# Fitting a minibinder to a Gfo/Idh/MocA family protein

The target, a Gfo/Idh/MocA family protein from Bacteroidota (possibly a single domain of it), poses a problem of mixed chemistry. Its site combines aromatic rings and aliphatic side chains with histidines, lysines and glutamates. A binder has to cover the oily parts while leaving the polar groups with partners or access to water.

Target: MQLVKVGLCAFGMSGKVFHAPFLNEHPGFFMSAVVERTKEDSKEKYPEAVIYRSVEDMLQQSDIEVVVVNTPVQTHFEYAKMALEAGKNVIVEKPFTVNAKEAEELVQLAEDKGLFLSVYQNRRFDRDFLQVQKILNDKKIGEIKEAEIRFDRFRT

Starting binder, 68 residues in three helices: ISIEEIKIAADYLAEGQLNKDEFKEIFVKLIKKYEKEYGIEISIEELIDRLRYAQQYFKLKEFLQKKQ

This is the structural model for those sequences.
């Protein structure tokens, strides 16, 4: 399987600015389906992606292998569950679900069906953000100290 | 956001698939293209979100390859 076919549950900001551009640039993926309930915004840049008016229609009628749940968090459990029940692999945007019981049910369903399910952990994200920020700050401080040493050399 | 900041974040998050230089170059290209197209500067927080989603796509691809 050289090309993984991907469907987006929405074409809002994250779909327009990250998911679709990333899938378009990576040679292993193809965004073949997108849900837009009323608009056709994806058509300009992604005319090869078929527009569906609901997640249900996309699951029933498309040949996607992966569903990206990039909709509001209140829909994450329902759409992820529908996709897993339809035999599709699932990537869910943060936050994963609104409660732990829903998350446990989705994880168990994915394991039972042998499907991929992304599990996004807010604590890991926060740790990664703080650590990256620290690395950048440490490099900035090092650059300032190097400049101060040069100035001191010229003054003496 | 600078190219150096993108690469540092990618290096820190370089568990598994993100450690490839080709990916870092593609990701730098995507971020800078986005900033130019929309006339904005993304935050470090948003950069990490995008890197984490890219990681999930790579993990998915590995998962599908292991299914044989």
């Amino acid at each position: 399987m050289q090309l993984v076919k991907v469907g987006l549950c929405a074409f809002g900001m994250s779909g327009k600015v990250f998911h679709a551009p990333f899938l378009n640039e990576h040679p292993g993926f193809f965004m073949s389906a997108v849900v837009e309930r009323t608009k056709e915004d994806s058509k300009e840049k992604y005319p090869e992606a078929v527009i569906y008016r609901s997640v249900e229609d996309m699951l029933q009628q498309s040949d996607i292998e992966v569903v990206v749940v990039n909709t509001p968090v209140q829909t994450h459990f329902e759409y992820a569950k529908m996709a897993l029940e339809a035999g599709k692999n699932v990537i869910v945007e943060k936050p994963f679900t609104v409660n732990a019981k829903e998350a446990e049910e989705l994880v168990q369903l994915a394991e039972d069906k042998g499907l991929f399910l992304s599990v996004y952990q807010n604590r890991r994200f926060d740790r990664d953000f703080l650590q990256v920020q620290k690395i950048l700050n440490d490099k900035k401080i090092g650059e300032i100290k190097e400049a101060e040493i040069r100035f001191d050399r010229f003054r003496t | 956001i600078s190219i150096e900041e993108i690469k540092i974040a990618a290096d820190y998050l370089a568990e598994g698939q993100l450690n490839k230089d080709e990916f870092k170059e593609i990701f730098v290209k995507l971020i800078k293209k986005y900033e130019k197209e929309y006339g904005i500067e993304i935050s470090i927080e948003e950069l990490i979100d995008r890197l984490r989603y890219a990681q999930q796509y790579f993990k998915l691809k590995e998962f599908l390859q292991k299914k044989q």

All structures and effects on binding here come from a prediction model, so they are plausible guesses and not measurements. Each step makes substitutions in the reference, the best binder so far, and is compared with it.

## Step 1: L64R

Binder L64, late in helix 3, rests on target V4. Relative to the reference, L64R seems to strongly disfavor complex formation in the model. No reliable pose emerges. A large, charged guanidinium group is probably a poor replacement for leucine against valine.

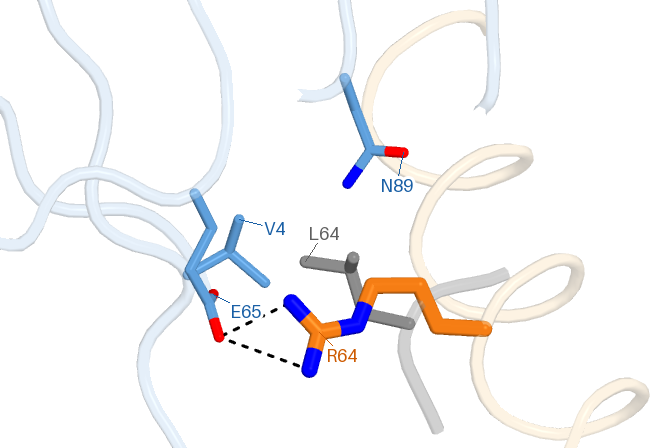
L64R near target V4, E65 and N89, with the old side chain gray, the new one orange and target residues blue. Throughout, dashed lines are the polar contacts of just the one model drawn; the text counts only contacts that most of the models share.

## Step 2: A9Y, Y57F and F58H

In helix 1, A9 touches target V132. In helix 3, Y57 hydrogen-bonds to target H19 and nestles among F22, L23, F29, V68 and I91, while F58 lies against target F22 and H26.

For this trio, predicted binding is lower. Y9 reaches target L136 as well, but F57 loses H19 and V68, and H58 has no lasting partner. Binder Y53 takes over the hydrogen bond to H19. Looser aromatic packing may be the cost, though no single substitution can be blamed.

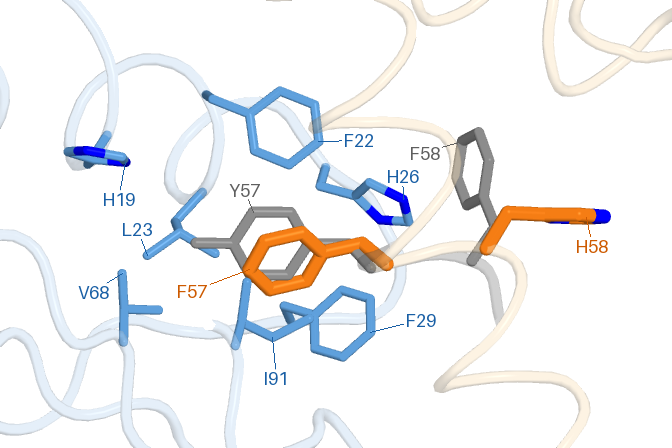
Y57F and F58H with target H19, F22, L23, H26, F29, V68 and I91.

## Step 3: Y12V, Q56H and L60R

Y12 in helix 1 covers target D128, Q131, V132 and I135. In helix 3, Q56 touches target S118, and L60 sits among target V66, N89 and F116.

With these applied, predicted binding is sharply reduced, and the model cannot place the binder with confidence. Pushing arginine into a largely nonpolar pocket is a plausible cause, but the other two changes may contribute.

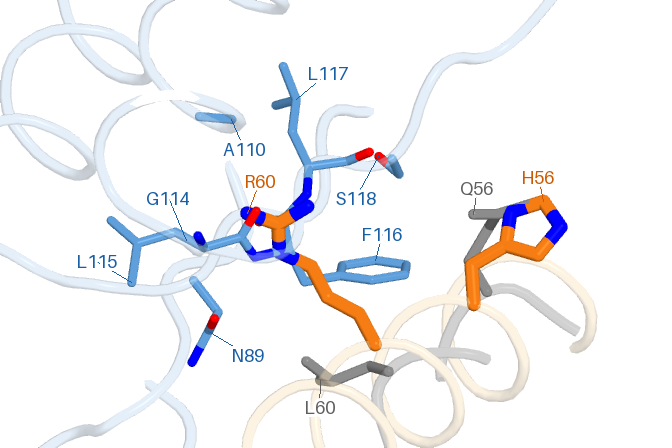
L60R and Q56H laid onto the earlier pose, near target N89, F116 and S118.

## Step 4: L13Q

L13 in helix 1 leans on target D128. As a result of L13Q, predicted affinity is lost. The glutamine only grazes target V132, and binder E45, I48 and D49 all leave target F125. Leucine may help position the binder's helices, which would explain effects so far along the chain.

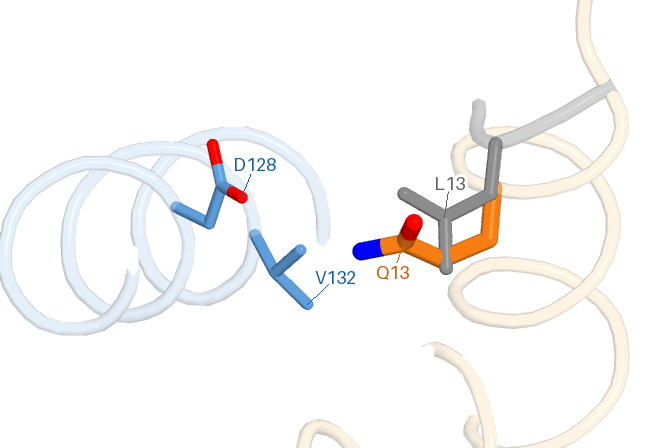
L13Q with target D128 and V132.

## Step 5: Y12R

Y12 spreads its ring over target D128, Q131, V132 and I135. Against the reference, Y12R is predicted to bind more weakly. The arginine finds no steady partner, even with an aspartate nearby. A broad ring appears to cover this patch better than a flexible, charged chain.

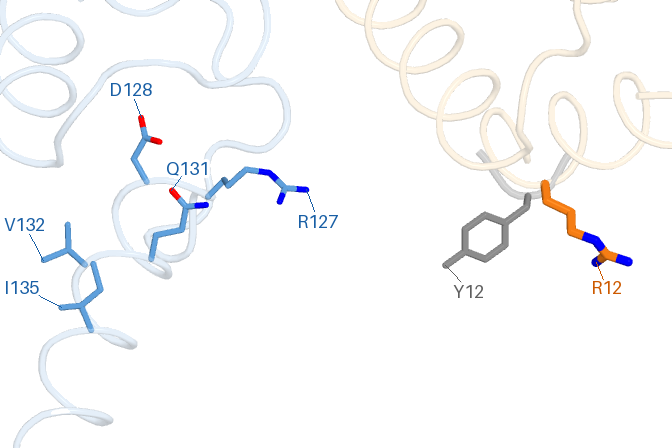
Y12R with target R127, D128, Q131, V132 and I135.

## Step 6: Y57D

Y57 fills the hydrophobic pocket around target L23, F29, V68 and I91 and hydrogen-bonds to H19. In the model, Y57D seems to heavily disfavor complex formation, leaving no dependable pose. Aspartate would probably leave much of the pocket empty while burying a charge.

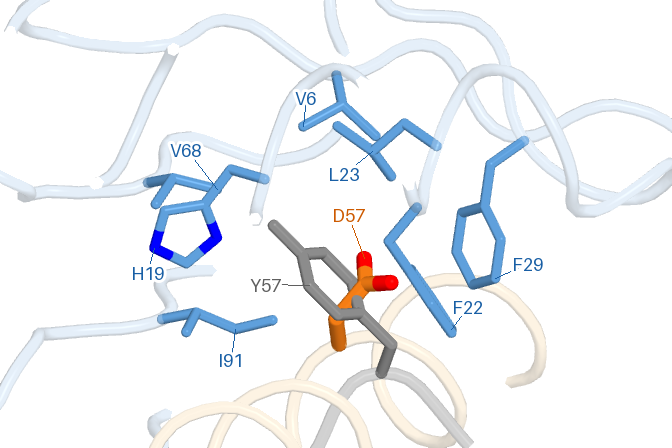
Y57D laid onto the earlier pose, among target H19, F22, L23, F29, V68 and I91.

## Step 7: L60P

L60 lies within helix 3, against target V66, N89 and F116. For L60P, computed binding is far lower, and no clear binding arrangement is found. Proline lacks both leucine's reach and the backbone NH that a helix uses, so it likely harms packing and helix shape together.

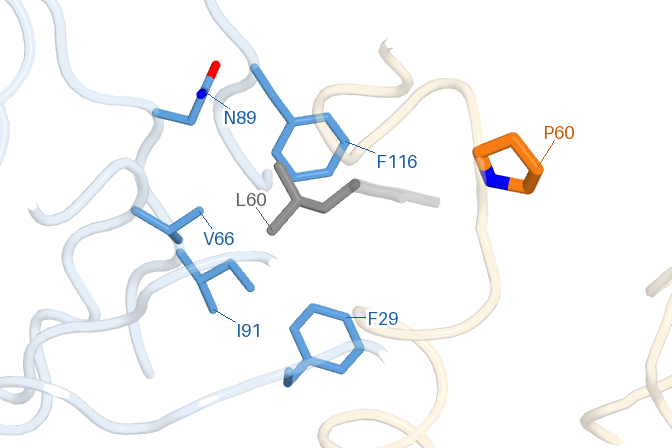
L60P laid onto the earlier pose, with target F29, V66, N89, I91 and F116.

## Step 8: E4K, R50E and L64K

E4 in helix 1 sits near the like charge of target E143. R50 in helix 3 lies on target V17 and F18 and hydrogen-bonds to the V17 backbone. L64 touches target V4.

With all three applied, binding is predicted to be reduced. K4 forms a salt bridge with target E143, and K64 forms one with target E65 while still touching V4. E50, however, keeps only F18. The new charge pairs may not repay the lost hold on V17. Since lysine at 64 allows a pose where arginine did not, charge alone probably does not explain step 1.

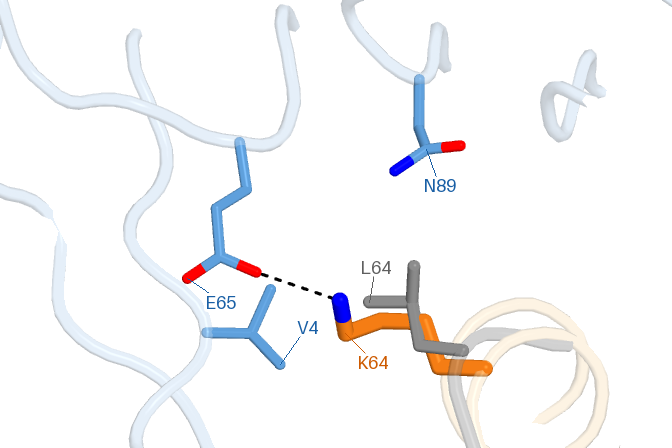
L64K with target V4, E65 and N89.

## Step 9: D49F

D49 in helix 3 makes a salt bridge with target K94 and touches F125. As a result of D49F, predicted affinity is neither gained nor lost to any clear degree. The ring settles against K94, perhaps replacing the charge pair with comparable nonpolar contact. The reference keeps D49.

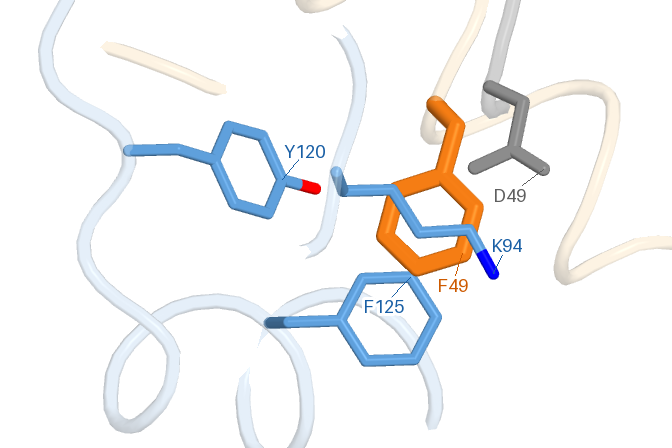
D49F with target K94, Y120 and F125.

## Step 10: Y57N

Y57 pairs a hydrogen bond to target H19 with extensive packing in the pocket beside it. Y57N is predicted to be much weaker than the reference, with no trustworthy pose. Neutral asparagine fares like aspartate, suggesting that the missing ring matters more than the charge.

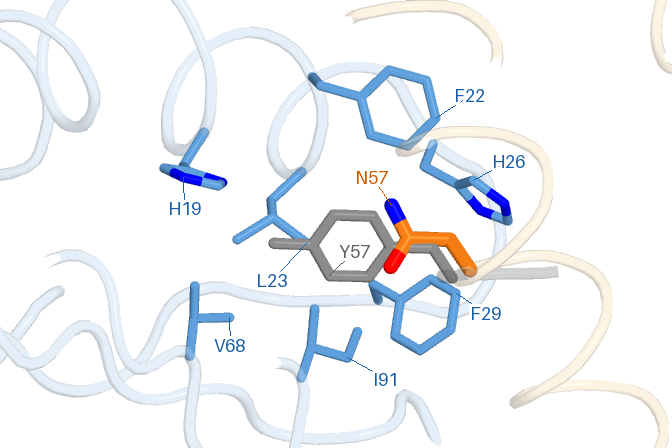
Y57N with target H19, F22, L23, H26, F29, V68 and I91.

## Step 11: K61M

K61 in helix 3 lies against target F29. Relative to the reference, K61M seems to favor complex formation in the model, and it becomes the new reference.

M61 touches both F29 and target V4. Methionine offers a long, flexible chain without lysine's charge, which likely suits these nonpolar neighbors. The pose also shifts: binder I3 meets target F22, E25 and H26, while helix 1 gives up contacts with target I135 and L136. That rearrangement may share the credit.

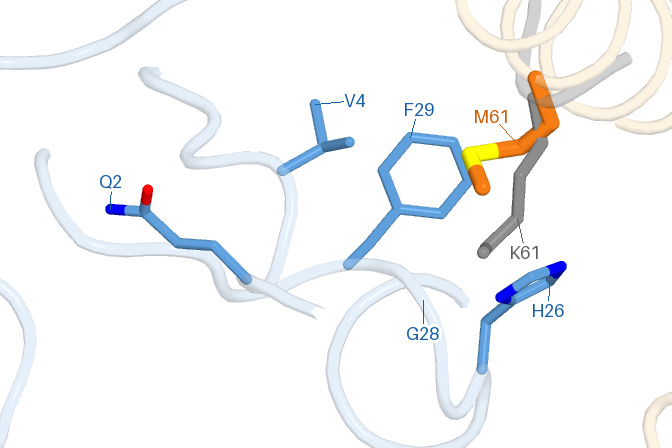
K61M with target Q2, V4, H26, G28 and F29.

## Step 12: Y34S

Y34 in helix 2 touches target V17. For Y34S, predicted binding is about steady. Serine makes no persistent contact, so the ring apparently contributes little in this pose. The reference retains Y34.

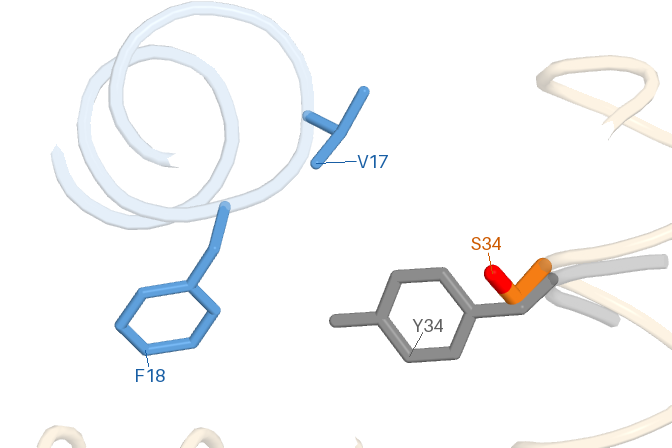
Y34S with target V17 and F18.

## Step 13: K32M

K32 in helix 2 has no regular partner on the target. With K32M applied, predicted binding is roughly maintained. M32 reaches target E148, but a methionine beside a charged residue probably gains little. K32 stays.

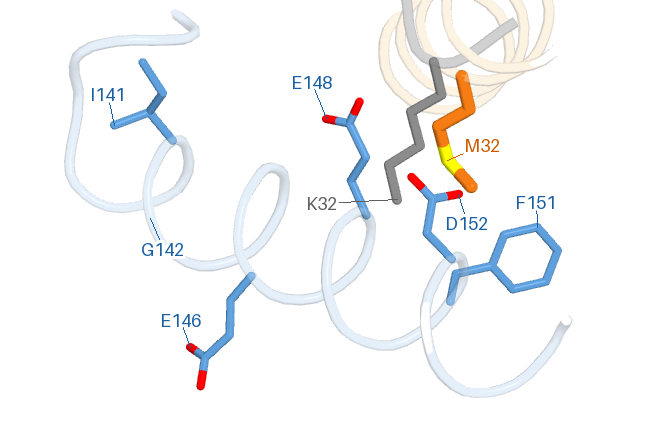
K32M near target I141, E146, E148 and F151.

## Step 14: I44V, F58Y and L60P

All three sit in helix 3. I44 touches target V132, Q133 and L136, F58 touches target F22 and H26, and L60 now contacts target F29, V66, N89 and F116.

As a result of these substitutions, much predicted affinity is lost. V44 keeps only L136, Y58 only F22, and P60 touches just I91 and F116. The pose shifts, and binder I3 loses its new contacts. Proline is the likeliest cause, given its effect alone in step 7.

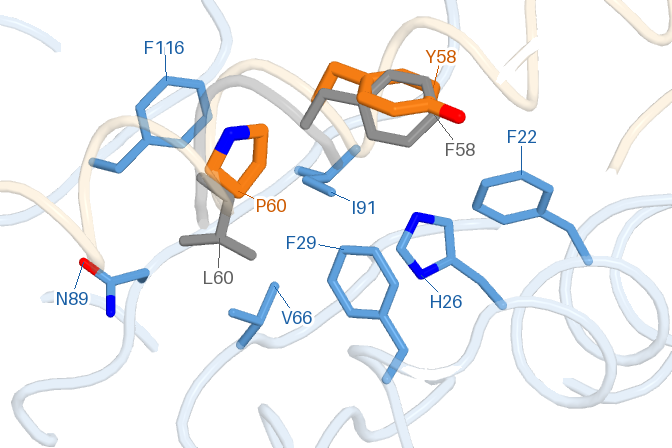
L60P and F58Y with target F22, H26, F29, V66, N89, I91 and F116.

## Step 15: I40L, E46Q and R50Y

I40, in the loop before helix 3, touches target V17. Within that helix, E46 has no stable partner and R50 rests on target V17 and F18.

This variant is predicted to be stronger than the reference, and all three substitutions are carried forward. L40 contacts target M13, Q46 brushes it, and Y50 covers target S14, V17 and F18. A ring plausibly fits this mostly nonpolar patch better than arginine or glutamate, though the three contributions cannot be separated.

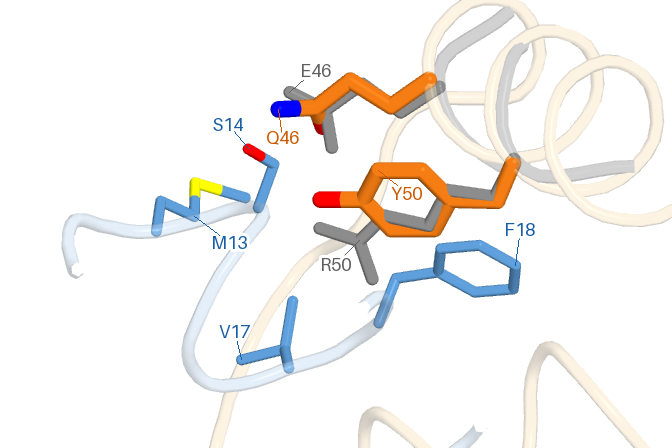
R50Y and E46Q with target M13, S14, V17 and F18.

## Step 16: F27Y, E45D and L60Q

F27 in helix 2 touches target V132 and L136. E45 in helix 3 forms a salt bridge with target K94 and lies on F125 and F129. L60 occupies its pocket between target F29, V66, N89 and F116.

Together, these seem to strongly disfavor the modelled complex, and no convincing pose remains. Both Y27 and Q60 bring polar groups to nonpolar contacts, while D45 shortens the reach toward K94. Any of them could matter, although trouble at 60 fits the earlier steps.

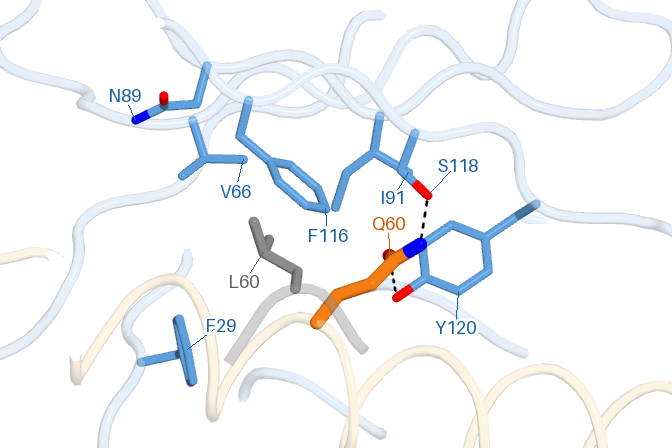
L60Q with target F29, V66, N89, I91, F116, S118 and Y120.

## Step 17: K33M

K33 in helix 2 makes no sustained contact with the target. For K33M, predicted binding is higher, and this variant becomes the reference.

M33 lies against target E25, and the pose shifts. Binder I3 gains target P27 and Y34 gains target P21, although binder E37 approaches the like charge of E25. The new methionine contact hardly explains the result, since a similar one made no clear difference in step 13. The reseating of the binder may matter more.

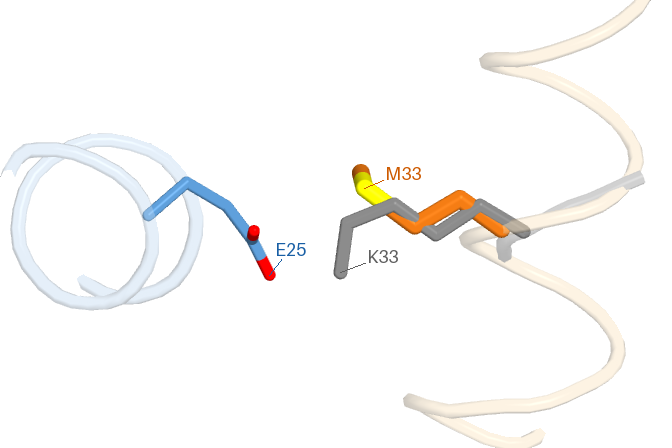
K33M beside target E25, with the old binder laid onto the new pose.

## Step 18: G16W, A54M and F58L

G16 sits in a loop with no steady target contact. In helix 3, A54 touches target F22, and F58 touches target F22 and H26.

With these applied, predicted binding is greatly reduced. W16 finds no partner, M54 contacts F18 and F22, and L58 only skims H26. The pose shifts and binder I3 loses F22, H26 and P27. Crowding at 54, the missing ring at 58 or a stiffer loop could each be responsible.

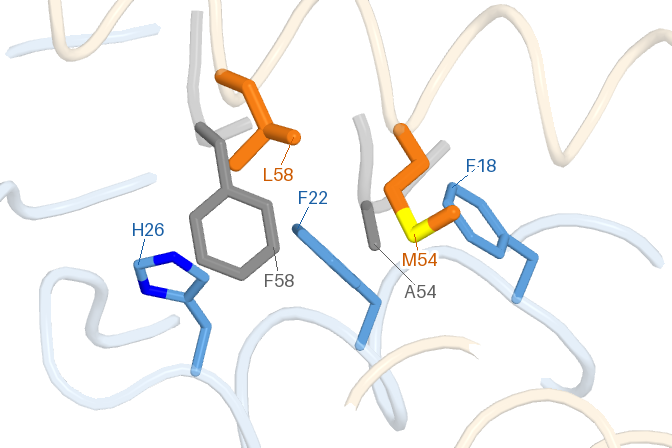
A54M and F58L with target F18, F22 and H26.

## What this target wants

The best design comes from step 17 and carries K33M, I40L, E46Q, R50Y and K61M. It is predicted to bind far better than the start, with a confidently modelled interface.

Final binder: ISIEEIKIAADYLAEGQLNKDEFKEIFVKLIKMYEKEYGLEISIEQLIDYLRYAQQYFKLMEFLQKKQ

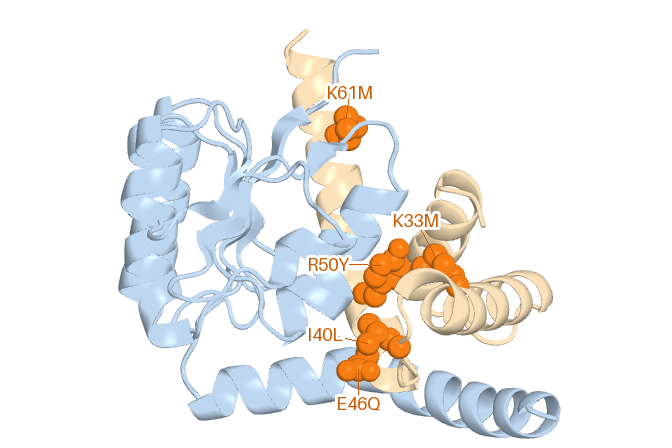
The final complex, with the target pale blue, the binder pale orange and side chains that differ from the start as orange spheres.

The predictions favor an interface carried by helix 3. Position 57 wants a large ring, with tyrosine filling the pocket of target F22, L23, F29, V68 and I91 and hydrogen-bonding to H19. Position 60 favors leucine against target F29, V66, I91 and F116. Methionine at 61 and leucine at 64 extend this nonpolar face to target V4.

Around target F18, P21 and F22, the favored design has tyrosines at 50 and 53, a small alanine at 54 and phenylalanine at 58. Support for these is less direct, since 53 is never varied and the others change only in groups. Binder I3, M33, Y34 and Y38 line the edge from target P21 to P27 in the final pose.

The predictions argue against small polar residues at 57, proline at 60 and arginine at 64, and probably against polar or charged residues at 60. They also favor keeping Y12 and L13, at least in the starting pose. Salt bridges alone are a poor guide: adding two does not rescue step 8, and removing one costs little in step 9. The model most consistently favors close nonpolar packing along helix 3.